The target is a DUF192 domain-containing protein from Burkholderiales.

Target sequence: MVGVALAPLRLHRALSFKARLLGLHARPRLSPEQGLWLYPCRAVHTFGLAYDIDVVFLDAGLRVLKVHASLGPGRMAFCLRASSVVELHGGYCMGNPYYSNAIRQALVE

Starting nanobody, numbered sequentially along its chain: QVQLVESGGGLVQAGGSLRLSCAASGSISNVVAMGWYRQAPGKQRELVAAISNSGKTKYADSVKGRFTLSRDNAKNTVYLQMNSLKPEDTAVYYCNVNSDRAYWGQGTQVTVSS

Modelled complex:
């Protein structure tokens, strides 16, 4: 990777039906180094949030299918091919050009 | 297949202005952000300004109020207007288009003399 520092990332896992349904609404706002991985999942919304988030849709091989960078409140996003979704602090992907590597590394660890 | 062509760098006195441009060619799916990074000798490449696919902008604290990022309506070209330049802004400036992977331009030198 070109000499851009990779921002560290820790992913919380939302694997139960309740955890996926609630998403970020049942949690404090994520810090810039934290995210939420929802599996299985192909759709998210930001209703009831007061801040922007980044939304990354992944296939079963953890390859990026679609990204909504800085998705504002009161929106919906989906990707029919997705197996999972990562929700990140708004602006993470804009500030971290190697965000896809960071996600994969966080999920493998 | 994707090429980024940068222009607009050069030598300028402190307090001066420069306008960088970057034209992207080729087909890029799922663009996340476009913008500019810079790298001074012995330092890591750092974000200067970026605009997301939703239209949100982000600036480094050190350039806020002095630099303005804009994008052509065709979304193939980004510009960085750099005003009130300081010697500390001296660096190679790189265009970035970010998708599932990062694309980088060749870099353009900006040198600000005191």
């Amino acid at each position: 990777m070109v000499g851009v520092a990779l921002a560290p990332l820790r992913l919380h896992r939302a694997l139960s039906f309740k955890a996926r349904l609630l998403g970020l609404h049942a949690r404090p706002r994520l810090s810039p180094e934290q995210g939420l991985w929802l599996y299985p999942c192909r759709a998210v919304h930001t209703f009831g949030l007061a801040y922007d988030i980044d939304v990354v849709f992944l296939d079963a091989g953890l390859r990026v299918l679609k990204v909504h960078a800085s998705l504002g409140p009161g929106r919906m996003a989906f990707c029919l091919r997705a197996s999972s979704v990562v929700e990140l602090h708004g602006g993470y992907c804009m500030g971290n050009p190697y965000y896809s590597n960071a996600i994969r590394q966080a999920l493998v660890e | 297949q994707v090429q980024l062509v940068e222009s607009g760098g050069g030598l300028v006195q402190a307090g001066g202005s420069l306008r960088l441009s970057c034209a992207a060619s080729g087909s890029i799916s799922n663009v996340v952000a476009m913008g500019w990074y810079r790298q001074a000798p012995g330092k890591q490449r750092e974000l200067v300004a970026a605009i997301s696919n939703s239209g949100k902008t982000k600036y480094a604290d050190s350039v806020k109020g002095r630099f303005t990022l804009s994008r052509d309506n065709a979304k193939n070209t980004v510009y960085l207007q750099m005003n009130s330049l300081k010697p500390e802004d001296t660096a190679v400036y790189y265009c970035n288009v970010n998708s599932d992977r990062a694309y980088w331009g060749q870099g353009t030198q900006v040198t600000v003399s005191s």

All structures and binding effects described here are computed predictions, and none has been measured.

Q: How would K56F, in CDR2, change the binder's engagement with the target?

A: It weakens predicted engagement. The lysine forms a salt bridge with target D52, whereas phenylalanine rests against target M94, apparently a poor trade for the charge pair. The starting design remains the parent, the running best on which each candidate is built.

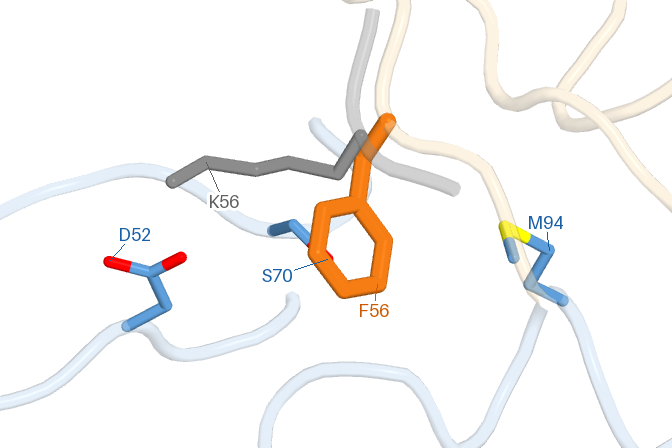
K56F near target D52, S70 and M94, with the old side chain gray, the new one orange and target residues blue. Here and below, any dashes link polar atoms that lie close in one sampled model; the text follows the consensus of the predictions, so the two can differ.

Q: After S99R, in CDR3, does binding go down?

A: No, predicted binding stays about level. Either residue hydrogen-bonds to target Y99 through its own backbone, which may be why the side chain matters little. Binder A50 gains contact with target M94, but the edit is not kept.

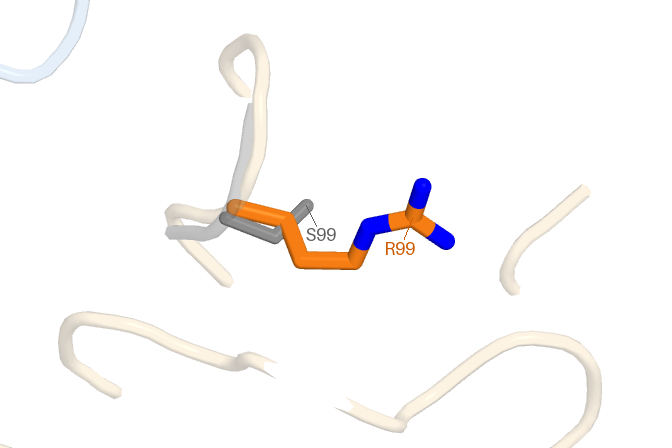
S99R, with no target residue near enough to draw.

Q: Could you tell me whether S52F, in CDR2, improves affinity?

A: No, predicted affinity drops sharply. The small serine sits against target M94, and with phenylalanine the binder cannot be placed reliably. The ring probably lacks room, and the parent stands.

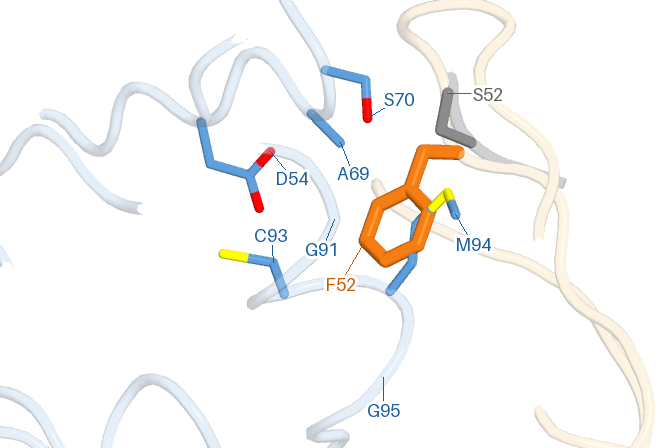
S52F laid onto the parent's pose, near target A69, S70, C93 and M94.

Q: Verdict on V32I+A50L+D100S, one edit in each CDR?

A: Detrimental, by prediction. I32 adds target M94 to the valine's contacts with V67, C93 and Y99. L50 packs against M94, which alanine only grazes, while binder K58 loses it. Position 100 keeps its backbone bond to target S100 and picks up V64. No single edit can be blamed from this result, and none is kept.

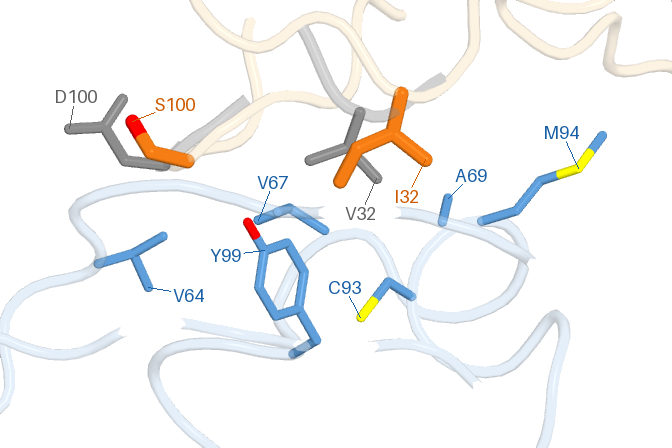
V32I+D100S near target V64, V67, C93, M94 and Y99.

Q: Should I expect S52M to boost binding?

A: No, expect a steep decline. The serine's fit against target M94 gives way to a complex that cannot be modelled with confidence. Flexible methionine fares like rigid phenylalanine, suggesting that size is the problem at this CDR2 site. S52 stays.

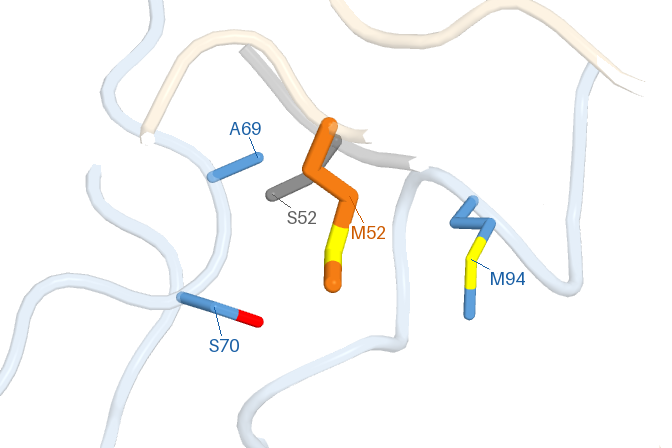
S52M beside target A69, S70 and M94.

Q: What effect does K58H, in CDR2, have on recognition of the target?

A: Predicted recognition suffers. Lysine lies along target M94, plausibly using its long hydrocarbon stem, while the shorter histidine hardly reaches it. Binder A50 gains contact with M94, seemingly too little to compensate, so K58 stays.

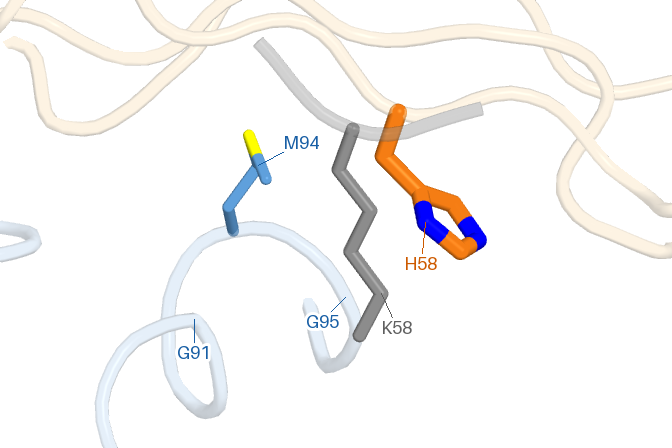
K58H beside target G91, M94 and G95.

Q: How would S52T change engagement?

A: It leaves modelled engagement essentially unchanged. Threonine meets target M94 as serine does, so there seems to be room for an extra methyl group but no reward for it. The parent keeps serine.

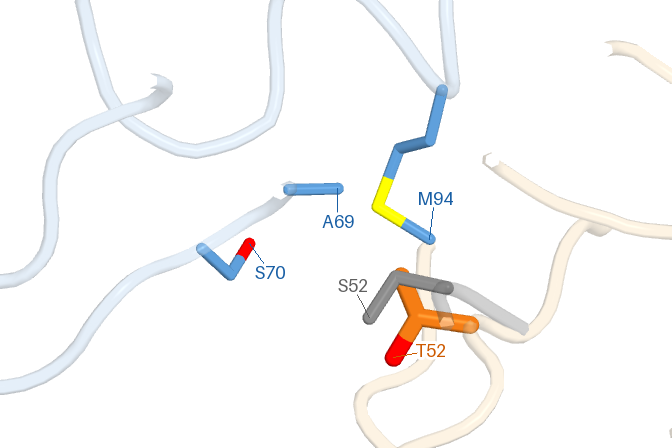
S52T beside target A69, S70 and M94.

Q: After S54T, in CDR2, does binding go down?

A: No, predicted binding goes up. Threonine keeps serine's hydrogen bond to the backbone of target A69, adds one to that of S70, and packs against H68 and S70. Binder S52 and K58 gain bonds to the target backbone and A50 meets target M94, although binder V32 and N98 let go of target C93. The added methyl may seat the loop more snugly. This candidate becomes the parent.

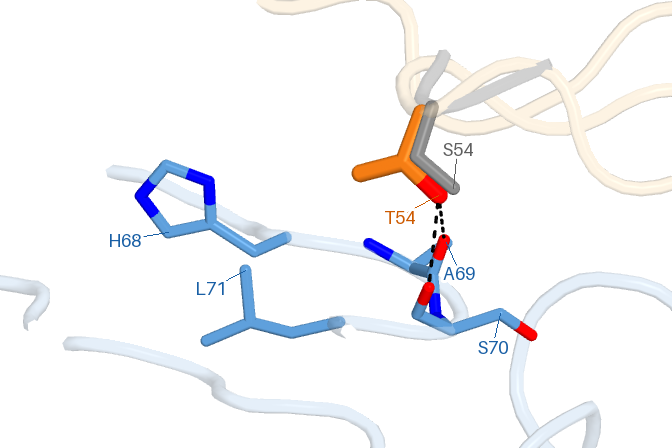
S54T against target H68, A69, S70 and L71.

Q: Could you tell me whether S52W+N53W+T54Y improves affinity?

A: No, predicted affinity falls a long way, and no reliable complex emerges. The parent's three small CDR2 residues hydrogen-bond to the target backbone across V67, A69 and S70. Bulky aromatics probably disrupt that close fit, though their separate effects are unknown. All three edits are dropped.

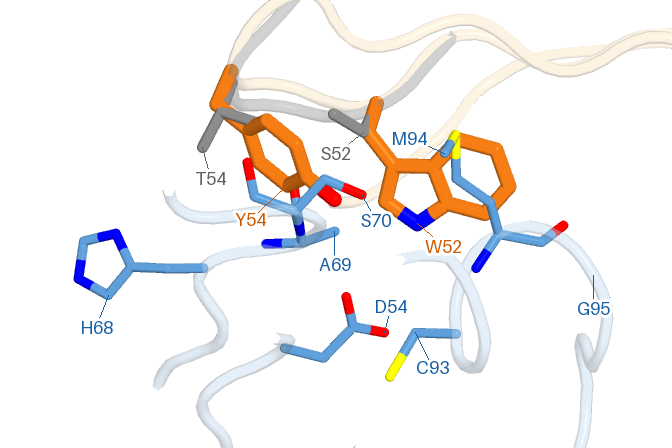
S52W+T54Y laid onto the parent's pose, near target H68, A69, S70 and M94.

Q: Verdict on I51Y+T54E+N96L, spanning CDR2 and CDR3?

A: Beneficial, by prediction. E54 trades threonine's bonds to the target backbone for a hydrogen bond to H68, a salt bridge with R75 and wider packing that reaches L71. L96 settles against target P97, which asparagine only brushes, while Y51, like isoleucine, scarcely meets target M94. Binder Y37 also gains a bond to the backbone of target G95. The credit cannot be divided here, and all three edits enter the parent.

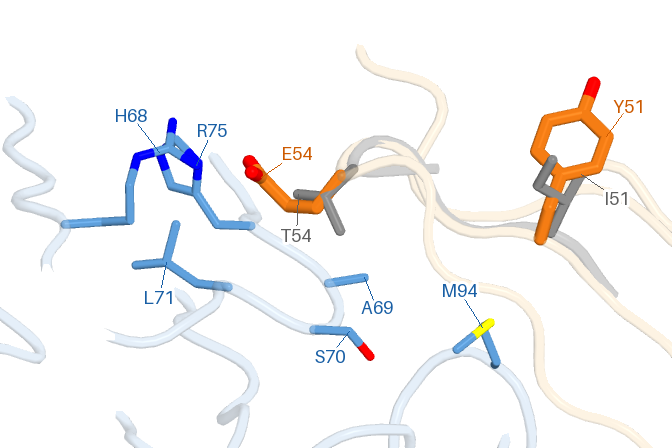
T54E+I51Y near target H68, S70, L71, R75 and M94.

Q: Should I expect N53S, in CDR2, to boost binding?

A: No, expect a decline. Asparagine's amide bonds to the target backbone at both V67 and A69, whereas serine holds only A69, probably being too short to bridge them. Binder E54 gains a backbone bond to A69 without making up the loss. N53 stays.

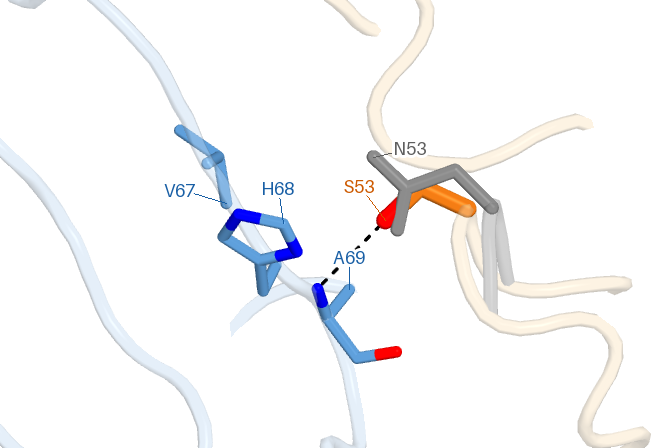
N53S beside target V67, H68 and A69.

Q: What does A50L, on its own in CDR2, do to recognition?

A: Predicted recognition suffers badly. Alanine already contacts target M94 in this parent. Leucine does too, but binder K58 loses its hold on M94, as in the earlier candidate carrying A50L. Crowding around the methionine is a likely cause, and A50 stays.

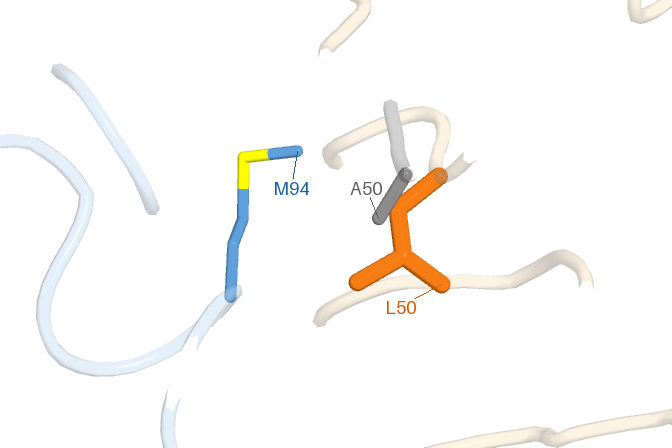
A50L beside target M94.

Q: How would N53I change engagement?

A: It greatly weakens predicted engagement. Isoleucine's side chain cannot make asparagine's hydrogen bonds and finds no lasting contact. Binder E54 also loses target L71 and R75, and binder A50 loses M94, suggesting that N53 positions much of CDR2. The parent stands.

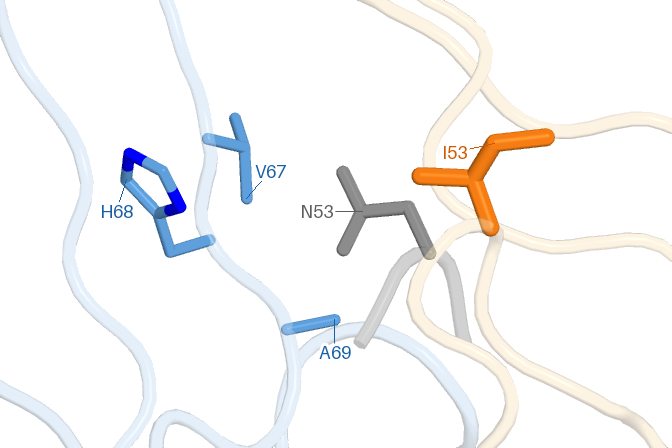
N53I beside target V67, H68 and A69.

Q: After N53K, does binding go down?

A: Yes, predicted binding goes far down. Lysine keeps the bond to the backbone of target V67 but not A69, and binder A50 and E54 lose the same contacts as with isoleucine. A hydrogen-bond donor apparently needs the amide's shape as well, so N53 stays.

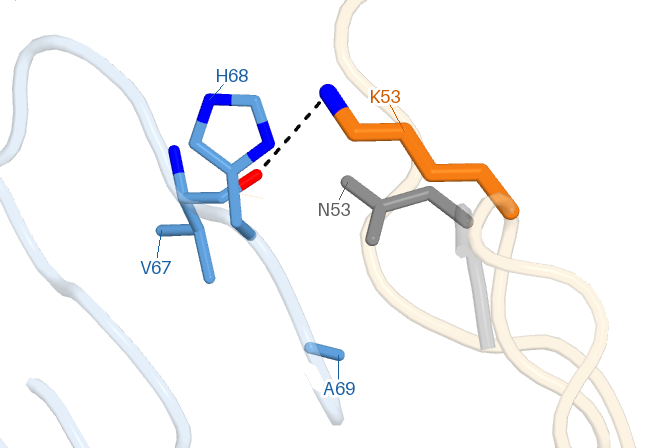
N53K beside target V67, H68 and A69.

Q: Could you tell me whether N98I, in CDR3, improves affinity?

A: Yes, predicted affinity improves. Asparagine touches target P97 and bonds to its backbone. Isoleucine gives up that bond but nestles among target M94, P97 and Y99, a largely nonpolar patch that likely suits it better. Binder R45 gains packing against target G3, while binder A33 loses M94. N98I joins the parent.

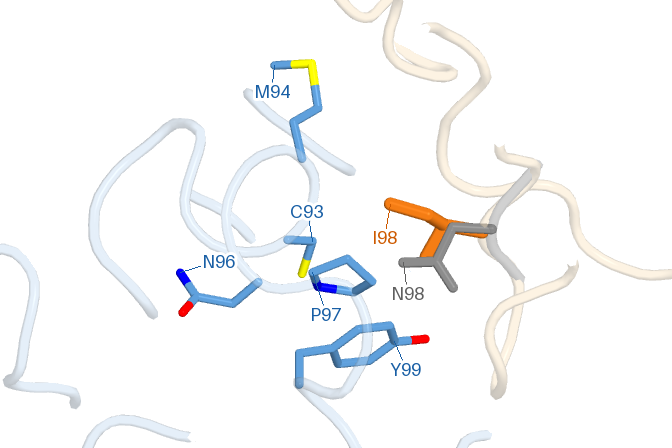
N98I among target C93, M94, P97 and Y99.

Q: Verdict on S52A+K58N+I98R, spanning CDR2 and CDR3?

A: Strongly detrimental, by prediction, with no dependable binding pose. All three parent residues touch target M94. The edits remove the hydroxyl that bonds to target A69, shorten position 58 and bring charge to a nonpolar patch. Any of these could be responsible, and none is kept.

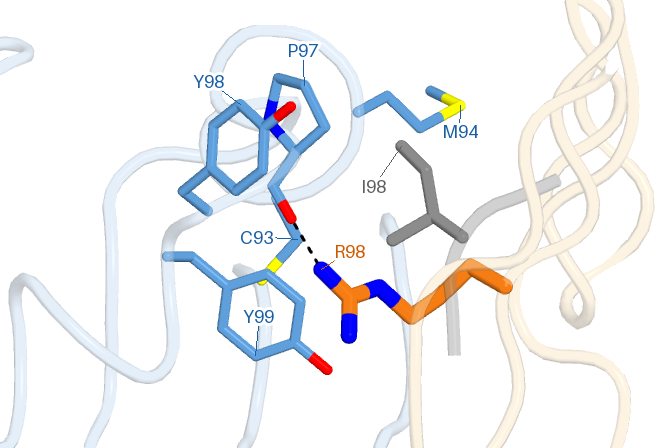
I98R near target M94, P97, Y98 and Y99.

Q: Should I expect E54T to boost binding?

A: No, expect little change. Threonine loses the salt bridge with target R75 and the bond to H68 but regains bonds to the backbone of A69 and S70, and binder K56 also bonds to S70. The two arrangements seem comparable, hinting that the gain from I51Y+T54E+N96L owes more to one or both of the other edits. E54 stays.

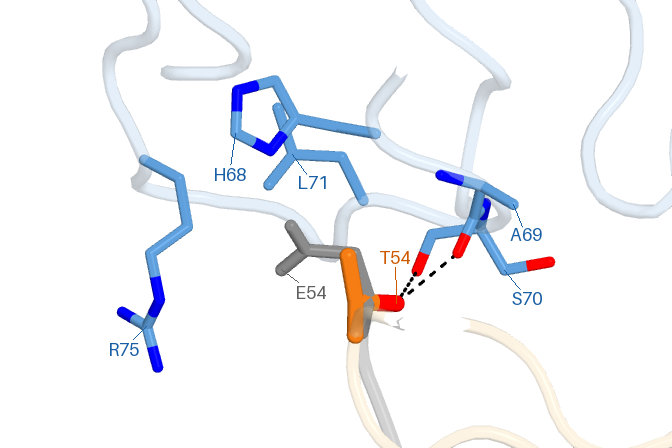
E54T near target H68, A69, S70, L71 and R75.

Q: How does I98L, in CDR3, affect recognition?

A: Predicted recognition looks essentially the same. Leucine keeps target P97 and Y99 and touches C93 in place of M94, so the patch appears to accept either branched hydrocarbon. The parent keeps isoleucine.

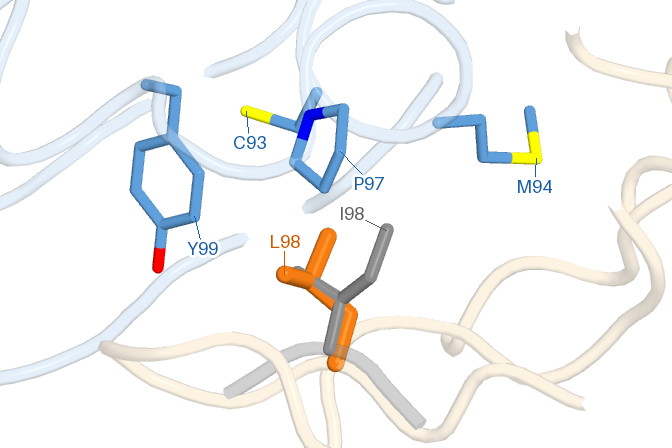
I98L among target C93, M94, P97 and Y99.

The best design overall carries I51Y+S54E+N96L+N98I. It is predicted to bind far better than the starting nanobody, through a confidently modelled interface.

Final sequence: QVQLVESGGGLVQAGGSLRLSCAASGSISNVVAMGWYRQAPGKQRELVAAYSNEGKTKYADSVKGRFTLSRDNAKNTVYLQMNSLKPEDTAVYYCLVISDRAYWGQGTQVTVSS

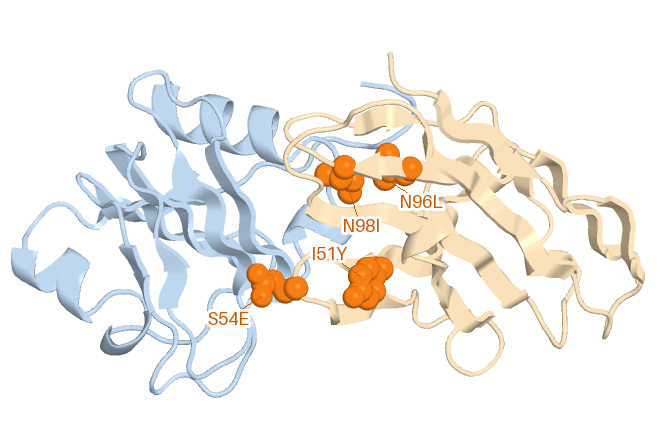
The final complex, with the target pale blue, the binder pale orange and the side chains changed from the start as orange spheres.

The predictions favor a binder whose CDR2 hydrogen-bonds to the target backbone around V67 to S70. That means asparagine at binder position 53, a small serine or threonine at 52, and threonine or glutamate at 54. They also favor keeping binder K56 opposite target D52, and binder A50 and K58 around target M94.

In CDR3, they favor isoleucine or leucine at 98 against target P97 and Y99. Leucine at 96 plausibly helps cover P97, though its effect is never isolated. Binder position 99 bonds through its backbone and tolerates arginine. Framework residues Y37, Q44, R45 and W104 extend the interface, but no candidate tests them.

The edits to avoid, by these predictions, are those that add bulk at binder position 50, put anything much larger than threonine at 52, replace the amide at 53, or give up the lysine contacts at 56 and 58.